Scientist: What is the target, and where does the binder sit?

Colleague: It is BolA from Gammaproteobacteria. The binder, a nanobody, covers a helical face and the neighboring strand edge.

Scientist: Here are the sequences, numbered sequentially along each chain rather than by an antibody scheme.

Target: METNQVETLLKDALSLDEIIVKANGSHYEVIAVGTCFDGLRRLKREQLIYGPLMDTIKDGTIHAVSIRAFTPDEWQKERKFILPQ

Starting nanobody: QVQLVESGGGLVQAGDSLRLSCAASGRDDDDNIGGWFRQALGKEREFVAVIFLFVGSPYYTDSVKGRFTISRDNAKNTVYLQMNSLKPEDTAVYYCARIKLSYIDFDNLENNVDYWGQGTQVTVSS

Here is the predicted structure of the unmutated complex.
């Protein structure tokens, strides 16, 4: 599955400011930024991201997912440590 | 610590329904993934169903899709497995589980389990 298709699924389901998807085979890394994560602990934020992906997981296109979810304020502090410059 | 207690197993005939319950005690909350696995005699334990306890999204192994429904009641810290149209091949010990890891390998869900129940026997006669 193309990474832009994963991005579209998540953008359609969630109010995200930014999304970055990387793929290595069937292993996907998702970085999502949005106010929908305000007040949520990490594992709850991850569940919000897994929800829209469940059909793709069910059909075997996605075998493993690594998720990092940030509020916009958190992302401003963290992006330079995570993204290559 | 989380302690998981299964109930609702038994002996039924093919085509019957059963509902399994998994009550959690101790420090359990809706950050977890709840699940059911099963082990038939002489076989490896296999994934049956999981549910993300916060959002309620379910995920099933292919052989139970359309027949089994996983659900949760977070107020009771309980996960349910409704098993309809039971077949003899559904005969197994059913284990409830909790997964707290953030990285999930959906091909190897059993390796991600943090807490297991003791199991309840389900036997489906033809």
């Amino acid at each position: 599955m193309e990474t832009n298709q994963v991005e579209t699924l998540l953008k359609d389901a969630l109010s995200l400011d930014e999304i970055i998807v990387k793929a290595n085979g069937s292993h996907y890394e998702v970085i999502a930024v949005g106010t929908c994560f305000d007040g949520l602990r990490r594992l709850k934020r991850e569940q919000l991201i897994y929800g829209p992906l469940m059909d793709t997981i069910k059909d075997g296109t996605i075998h493993a997912v690594s998720i990092r979810a940030f509020t916009p304020d958190e992302w401003q502090k963290e992006r330079k440590f995570i993204l290559p410059q | 610590q989380v302690q998981l207690v299964e109930s609702g197993g038994g002996l039924v005939q093919a085509g019957d329904s059963l509902r399994l319950s998994c009550a959690a005690s101790g420090r359990d909350d809706d950050d977890n993934i709840g699940g059911w696995f099963r082990q038939a005699l002489g076989k490896e334990r296999e994934f049956v169903a999981v549910i993300f306890l916060f959002v309620g999204s379910p995920y099933y192994t292919d052989s139970v899709k359309g027949r089994f429904t996983i659900s949760r009641d977070n107020a009771k810290n309980t996960v349910y497995l409704q098993m309809n149209s039971l077949k003899p091949e559904d005969t197994a010990v059913y284990y409830c589980a909790r997964i707290k890891l953030s990285y999930i390998d959906f091909d190897n869900l059993e390796n991600n389990v943090d807490y297991w129940g003791q199991g309840t026997q389900v036997t489906v006669s033809s």

Colleague: All structures and outcomes here are computed predictions about the interface, not measurements. Initially, CDR1 aspartates pair with the target's Arg41 and Lys44, CDR2 surrounds its Gln47, and CDR3 reaches from its Tyr50 to the strand. Each candidate mutates the template, the best nanobody so far.

Scientist: What does Phe54Val + Leu101His + Tyr103Phe + Asp107Ser do?

Colleague: Predicted affinity is about unchanged, so the template stays. Val54 loses the target's Leu40 and Leu48, His101 finds no stable partner, and Phe103 and Ser107 give up hydrogen bonds to target histidines. The contacts don't explain why this costs so little.

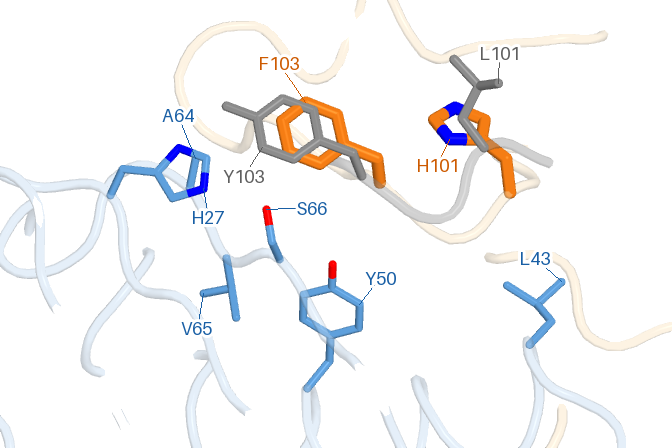
Tyr103Phe and Leu101His near the target's His27, Leu43 and Ser66, with old side chains gray, new ones orange and target residues blue. Here and below, any dashes link polar atoms that lie close in one sampled model; a bond that most other predictions lack is treated as absent in the text.

Scientist: And Asp29Ser + Phe52Ser + Tyr103Arg + Phe106Asp?

Colleague: Computed binding goes down, and no reliable pose emerges. The candidate removes a salt bridge to the target's Arg41 and three interface rings, two of them against its Tyr50, so no single mutation can be blamed.

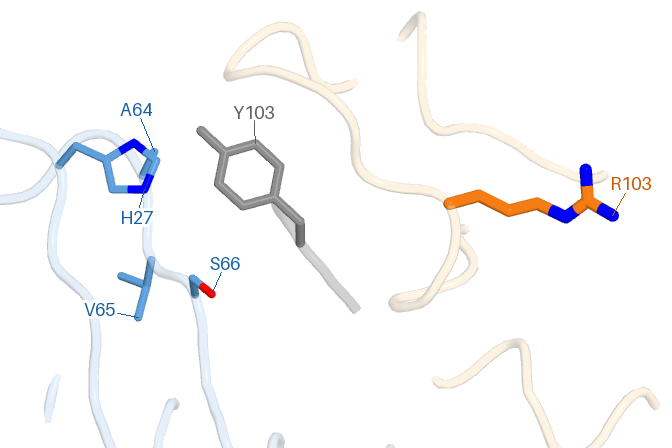
Tyr103Arg, overlaid on the template's pose, near the target's His27, Ala64, Val65 and Ser66.

Scientist: What about Asp107Arg alone, in CDR3?

Colleague: Predicted affinity is much higher, and this becomes the template. Arginine rests against the target's His63 without aspartate's hydrogen bond, while the binder's Leu101 settles onto the target's Leu43 and Tyr50. CDR3 may sit better, but other contacts disappear, leaving the size of the gain unexplained.

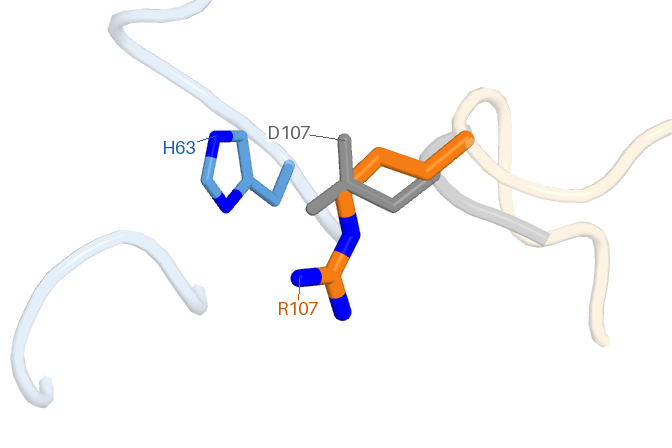
Asp107Arg beside the target's His63.

Scientist: How does Leu101Asn fare?

Colleague: Computed binding goes down. Leucine lies against the target's Leu43 and Tyr50, whereas asparagine makes no lasting contact. In this template, losing that nonpolar patch probably accounts for the drop.

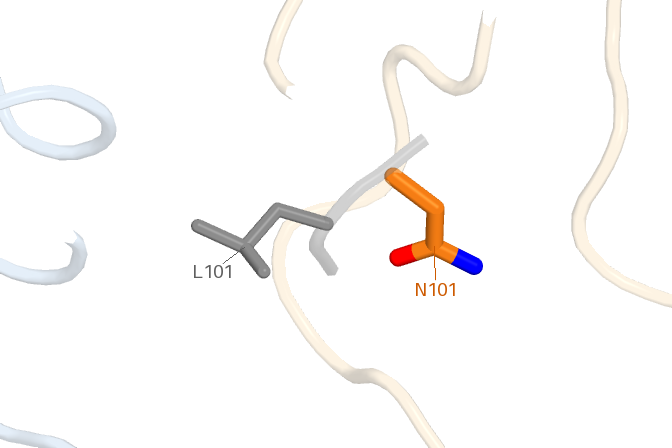
Leu101Asn, with the old binder overlaid on the new pose and no target residue close enough to draw.

Scientist: Take Phe54Trp + Tyr59Ile + Leu101Val + Ile104Thr.

Colleague: Predicted affinity is far lower, with no dependable pose. The original side chains touch the target's Leu40, Lys44, Met54, Lys58, Leu43 and, lightly, Tyr50. Enlarging one while shrinking three may spoil the fit.

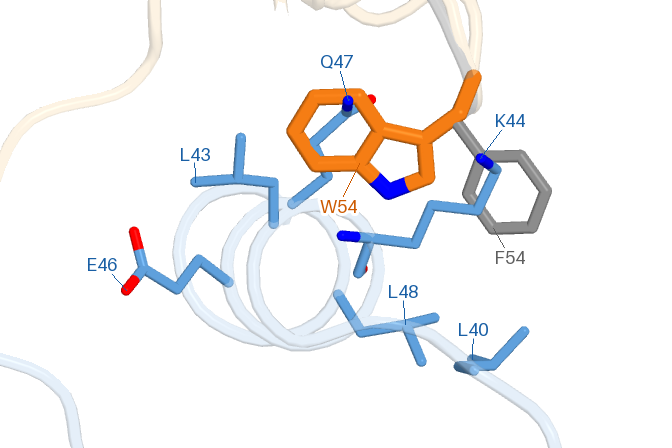
Phe54Trp, overlaid on the template's pose, near the target's Leu40, Lys44, Gln47 and Leu48.

Scientist: What happens with Phe106Ser?

Colleague: Computed binding goes down sharply. The CDR3 ring spans the target's Tyr50 and Ile57. Serine keeps Ile57 and hydrogen-bonds to its backbone, and a main-chain bond to the target's His63 forms, but Tyr50 is lost. Those polar bonds apparently cannot replace a buried ring.

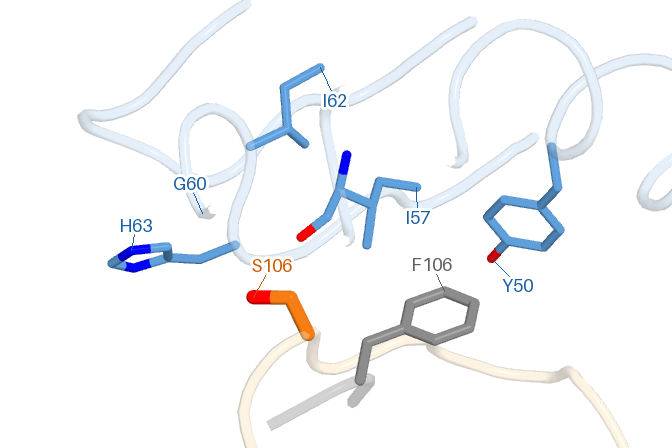
Phe106Ser among the target's Tyr50, Ile57 and His63.

Scientist: And Asn32Tyr + Val55Ile + Pro58Met + Leu101Asn?

Colleague: Predicted affinity is higher, and all four carry forward. Tyr32 gains a backbone hydrogen bond to the target's Gln47, Ile55 keeps valine's contacts, and Met58 gains a backbone bond to the target's Lys58. Asn101 now hydrogen-bonds to the backbone of the target's Leu43 and engages its Tyr50. The credit belongs to the group.

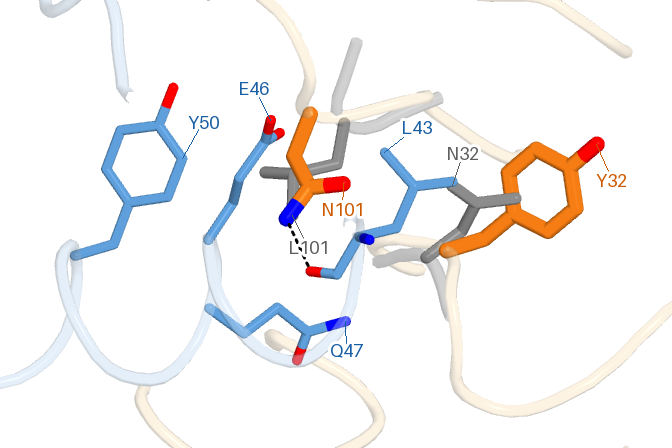
Leu101Asn and Asn32Tyr near the target's Leu43, Glu46, Gln47 and Tyr50.

Scientist: What does Ile104Phe do in CDR3?

Colleague: It sends computed binding down. Phenylalanine keeps the target's Tyr50 and adds its Met54, but the binder's Phe106 leaves Tyr50 and its Tyr103 leaves the target's Val65 and Ser66. The larger ring seems to displace its neighbors.

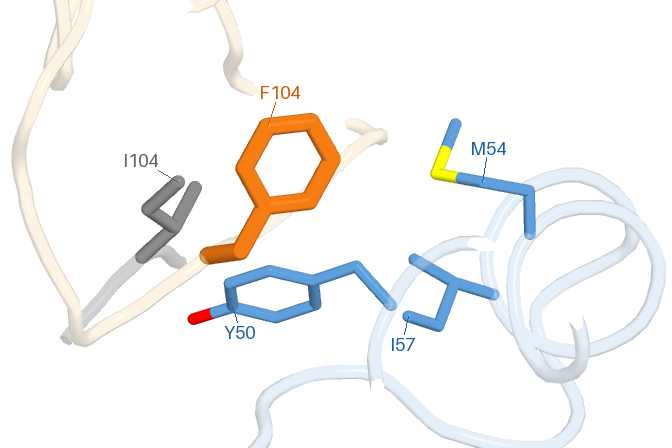
Ile104Phe near the target's Tyr50, Met54 and Ile57.

Scientist: What about reverting with Asn101Leu?

Colleague: Predicted affinity is lower. Leucine touches the target's Glu46, Gln47 and Tyr50 but cannot supply the amide's hydrogen bond to the Leu43 backbone. The earlier preference has reversed, suggesting asparagine pays off only when the surrounding loops position it to bond.

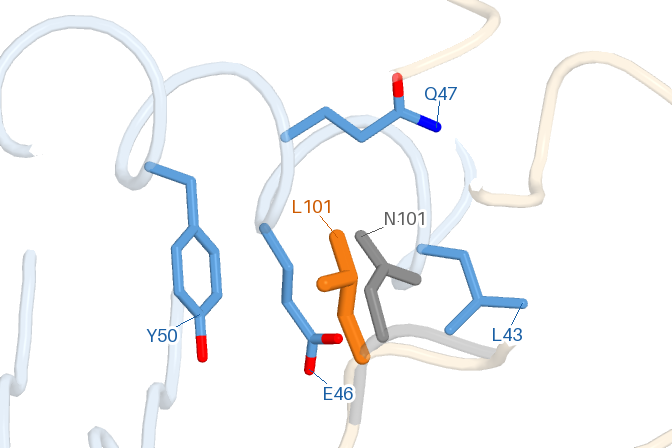
Asn101Leu near the target's Leu43, Glu46, Gln47 and Tyr50.

Scientist: And Phe52Ser by itself, in CDR2?

Colleague: Computed binding goes down steeply, and the pose becomes uncertain. Phenylalanine covers the target's Gln47, Tyr50 and Met54, a patch that serine is presumably too small and polar to fill.

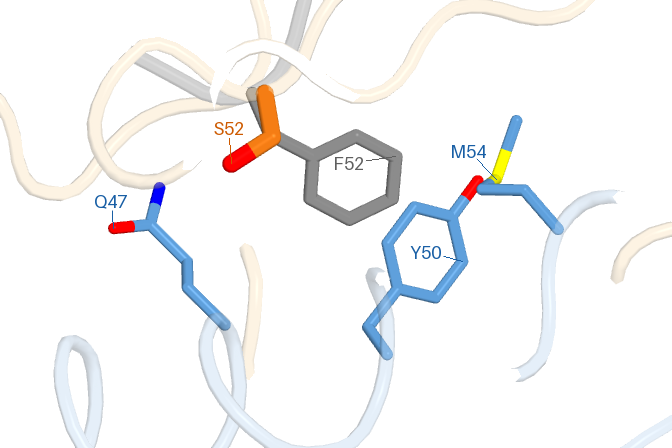
Phe52Ser by the target's Gln47, Tyr50 and Met54.

Scientist: How about Phe52Trp?

Colleague: Computed binding goes up, giving a new template. Tryptophan meets the same three residues, probably covering them more fully. The binder's Ser102 also gains hydrogen bonds to the target's Glu46 and Ile67 backbone, though bonds to the target's His27 and His63 disappear.

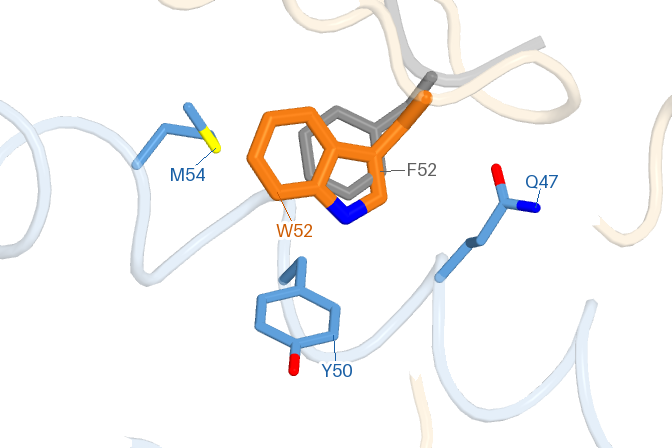
Phe52Trp by the target's Gln47, Tyr50 and Met54.

Scientist: What comes of Tyr103Val?

Colleague: Predicted affinity is lower. Tyrosine lies across the target's strand residues His27, Ala64, Val65 and Ser66, while valine reaches only Ser66. A broad ring seems better suited to that surface.

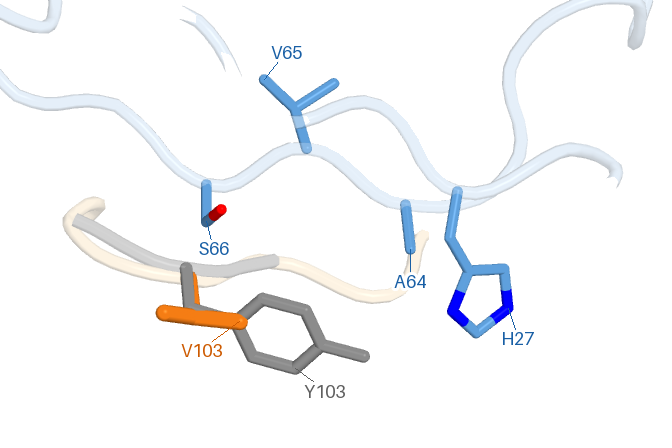
Tyr103Val near the target's His27, Ala64, Val65 and Ser66.

Scientist: Consider Leu53Val + Phe54Arg + Asn101Gly + Ser102Asn.

Colleague: Computed binding goes down a long way. Arg54 loses the target's Leu40 and Leu48 and brings positive charge close to its Lys44. Val53, Gly101 and Asn102 each drop a hydrogen bond, to the target's Gln47, Leu43 and Glu46 respectively. Any of these could contribute.

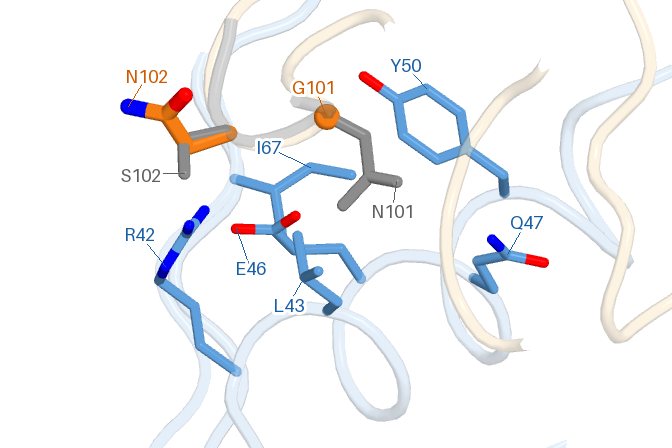
Ser102Asn and Asn101Gly near the target's Leu43, Glu46, Tyr50 and Ile67.

Scientist: And Leu53Ala?

Colleague: Predicted affinity is lower, although the backbone bond to the target's Gln47 survives. In CDR1, Asp28 loses packing against the target's Arg41 and Asp30 loses its bond to Gln47, so leucine may support the neighboring loop.

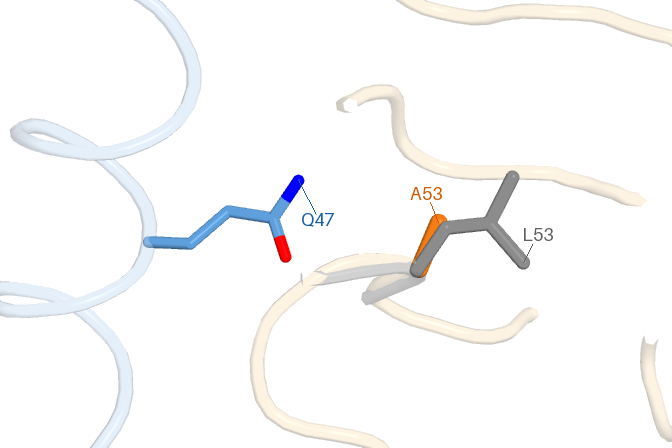
Leu53Ala beside the target's Gln47.

Scientist: What about Trp52Phe + Leu53Ser + Met58Thr + Asn101Leu?

Colleague: Here predicted affinity is much lower. Positions 52, 53 and 58 keep their partners, but Leu101 lacks the bond to the target's Leu43, and CDR1's Asp28 leaves the target's Arg41. Both reversions restore residues that fared worse in single comparisons, so costs may accumulate.

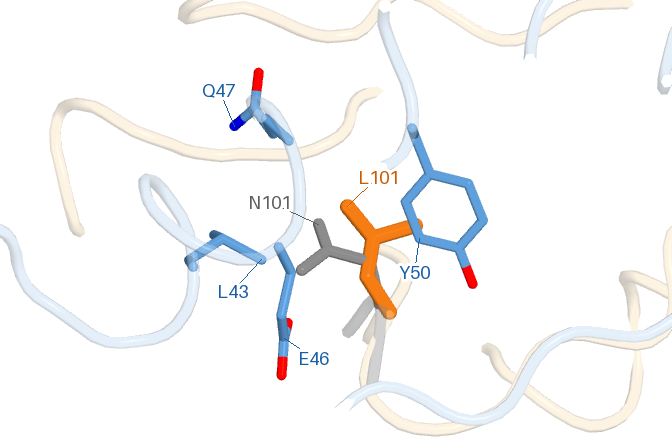
Asn101Leu by the target's Leu43, Glu46, Gln47 and Tyr50.

Scientist: How does Trp52Val + Tyr103Val + Ile104Tyr + Arg107Gln fare?

Colleague: Computed binding goes down heavily, leaving no trustworthy pose. Rings covering the target's helix and strand vanish, and its His63 loses the arginine partner. Position 104 also receives a ring, which seemed disruptive earlier. The effects cannot be separated.

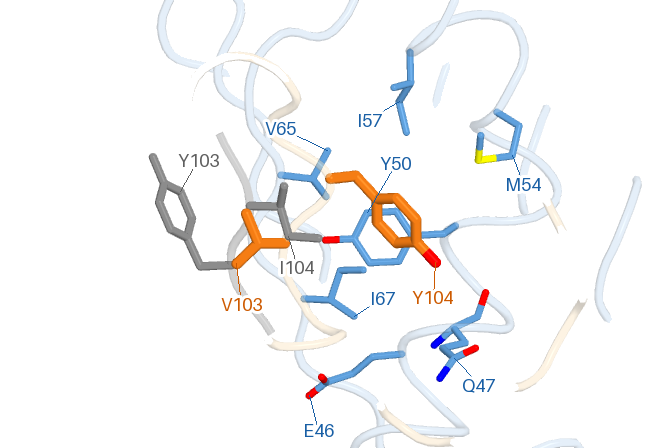
Ile104Tyr and Tyr103Val, overlaid on the template's pose, near the target's Tyr50, Met54 and Val65.

Scientist: What does Phe54Asp do?

Colleague: Predicted affinity is far lower, and no convincing pose forms. Phenylalanine nestles among the target's Leu40, Lys44, Gln47 and Leu48. Aspartate could in principle pair with the lysine, but a charge probably suits the leucines poorly. Valine, tolerated in an earlier combination, is at least nonpolar.

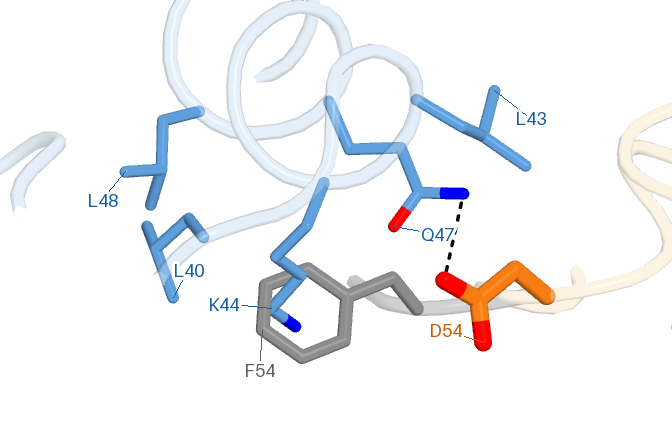
Phe54Asp among the target's Leu40, Lys44, Gln47 and Leu48.

Scientist: And Asp31Glu + Leu53Tyr + Lys100Tyr + Ile104Leu?

Colleague: Computed binding goes down greatly. Glu31 keeps the salt bridge to the target's Arg41 but loses the one to Lys44. Tyr53 only grazes the target's Gln47, and Leu104 loses the main-chain bond to its Val65, while Tyr100 still touches its Leu43. No one loss is isolated as the cause.

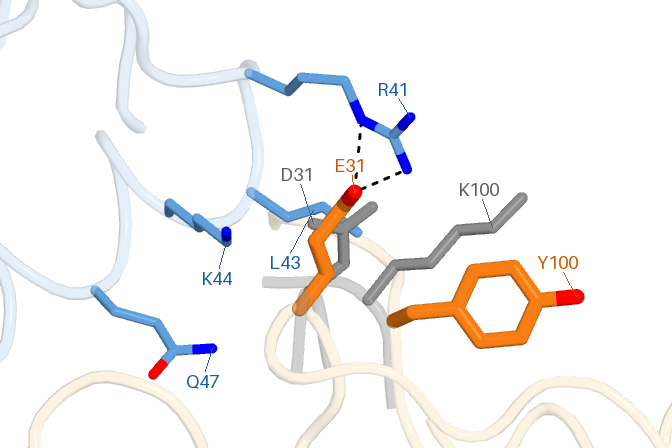
Asp31Glu and Lys100Tyr near the target's Arg41, Leu43, Lys44 and Gln47.

Scientist: Which design comes out best?

Colleague: The one carrying Asn32Tyr + Phe52Trp + Val55Ile + Pro58Met + Leu101Asn + Asp107Arg. Its predicted affinity is much higher than the starting nanobody's, and its modelled interface is confident.

Final nanobody: QVQLVESGGGLVQAGDSLRLSCAASGRDDDDYIGGWFRQALGKEREFVAVIWLFIGSMYYTDSVKGRFTISRDNAKNTVYLQMNSLKPEDTAVYYCARIKNSYIDFRNLENNVDYWGQGTQVTVSS

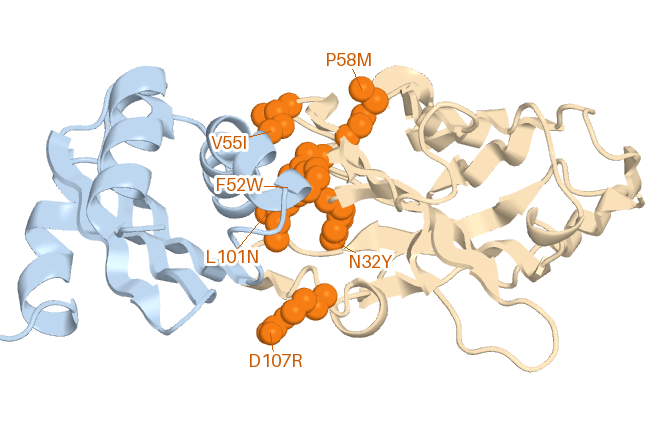
The final complex, with the target pale blue, the binder pale orange and side chains that differ from the start as orange spheres.

Scientist: So what does this target want from a binder?

Colleague: The predictions favor large rings at binder positions 52, 103 and 106: tryptophan over the target's Gln47, Tyr50 and Met54, tyrosine across its strand, and phenylalanine between its Tyr50 and Ile57. Position 54 suits a nonpolar side chain beside the target's Leu40 and Leu48. They also favor Leu53, Arg107 and, where its amide can reach the target's Leu43 backbone, Asn101. The best model retains CDR1 aspartates facing the target's Arg41 and Lys44, and backbone bonds around its Gln47. The changes they disfavor are small side chains at 52, 53, 103 or 106, charge at 54, and a ring in place of Ile104.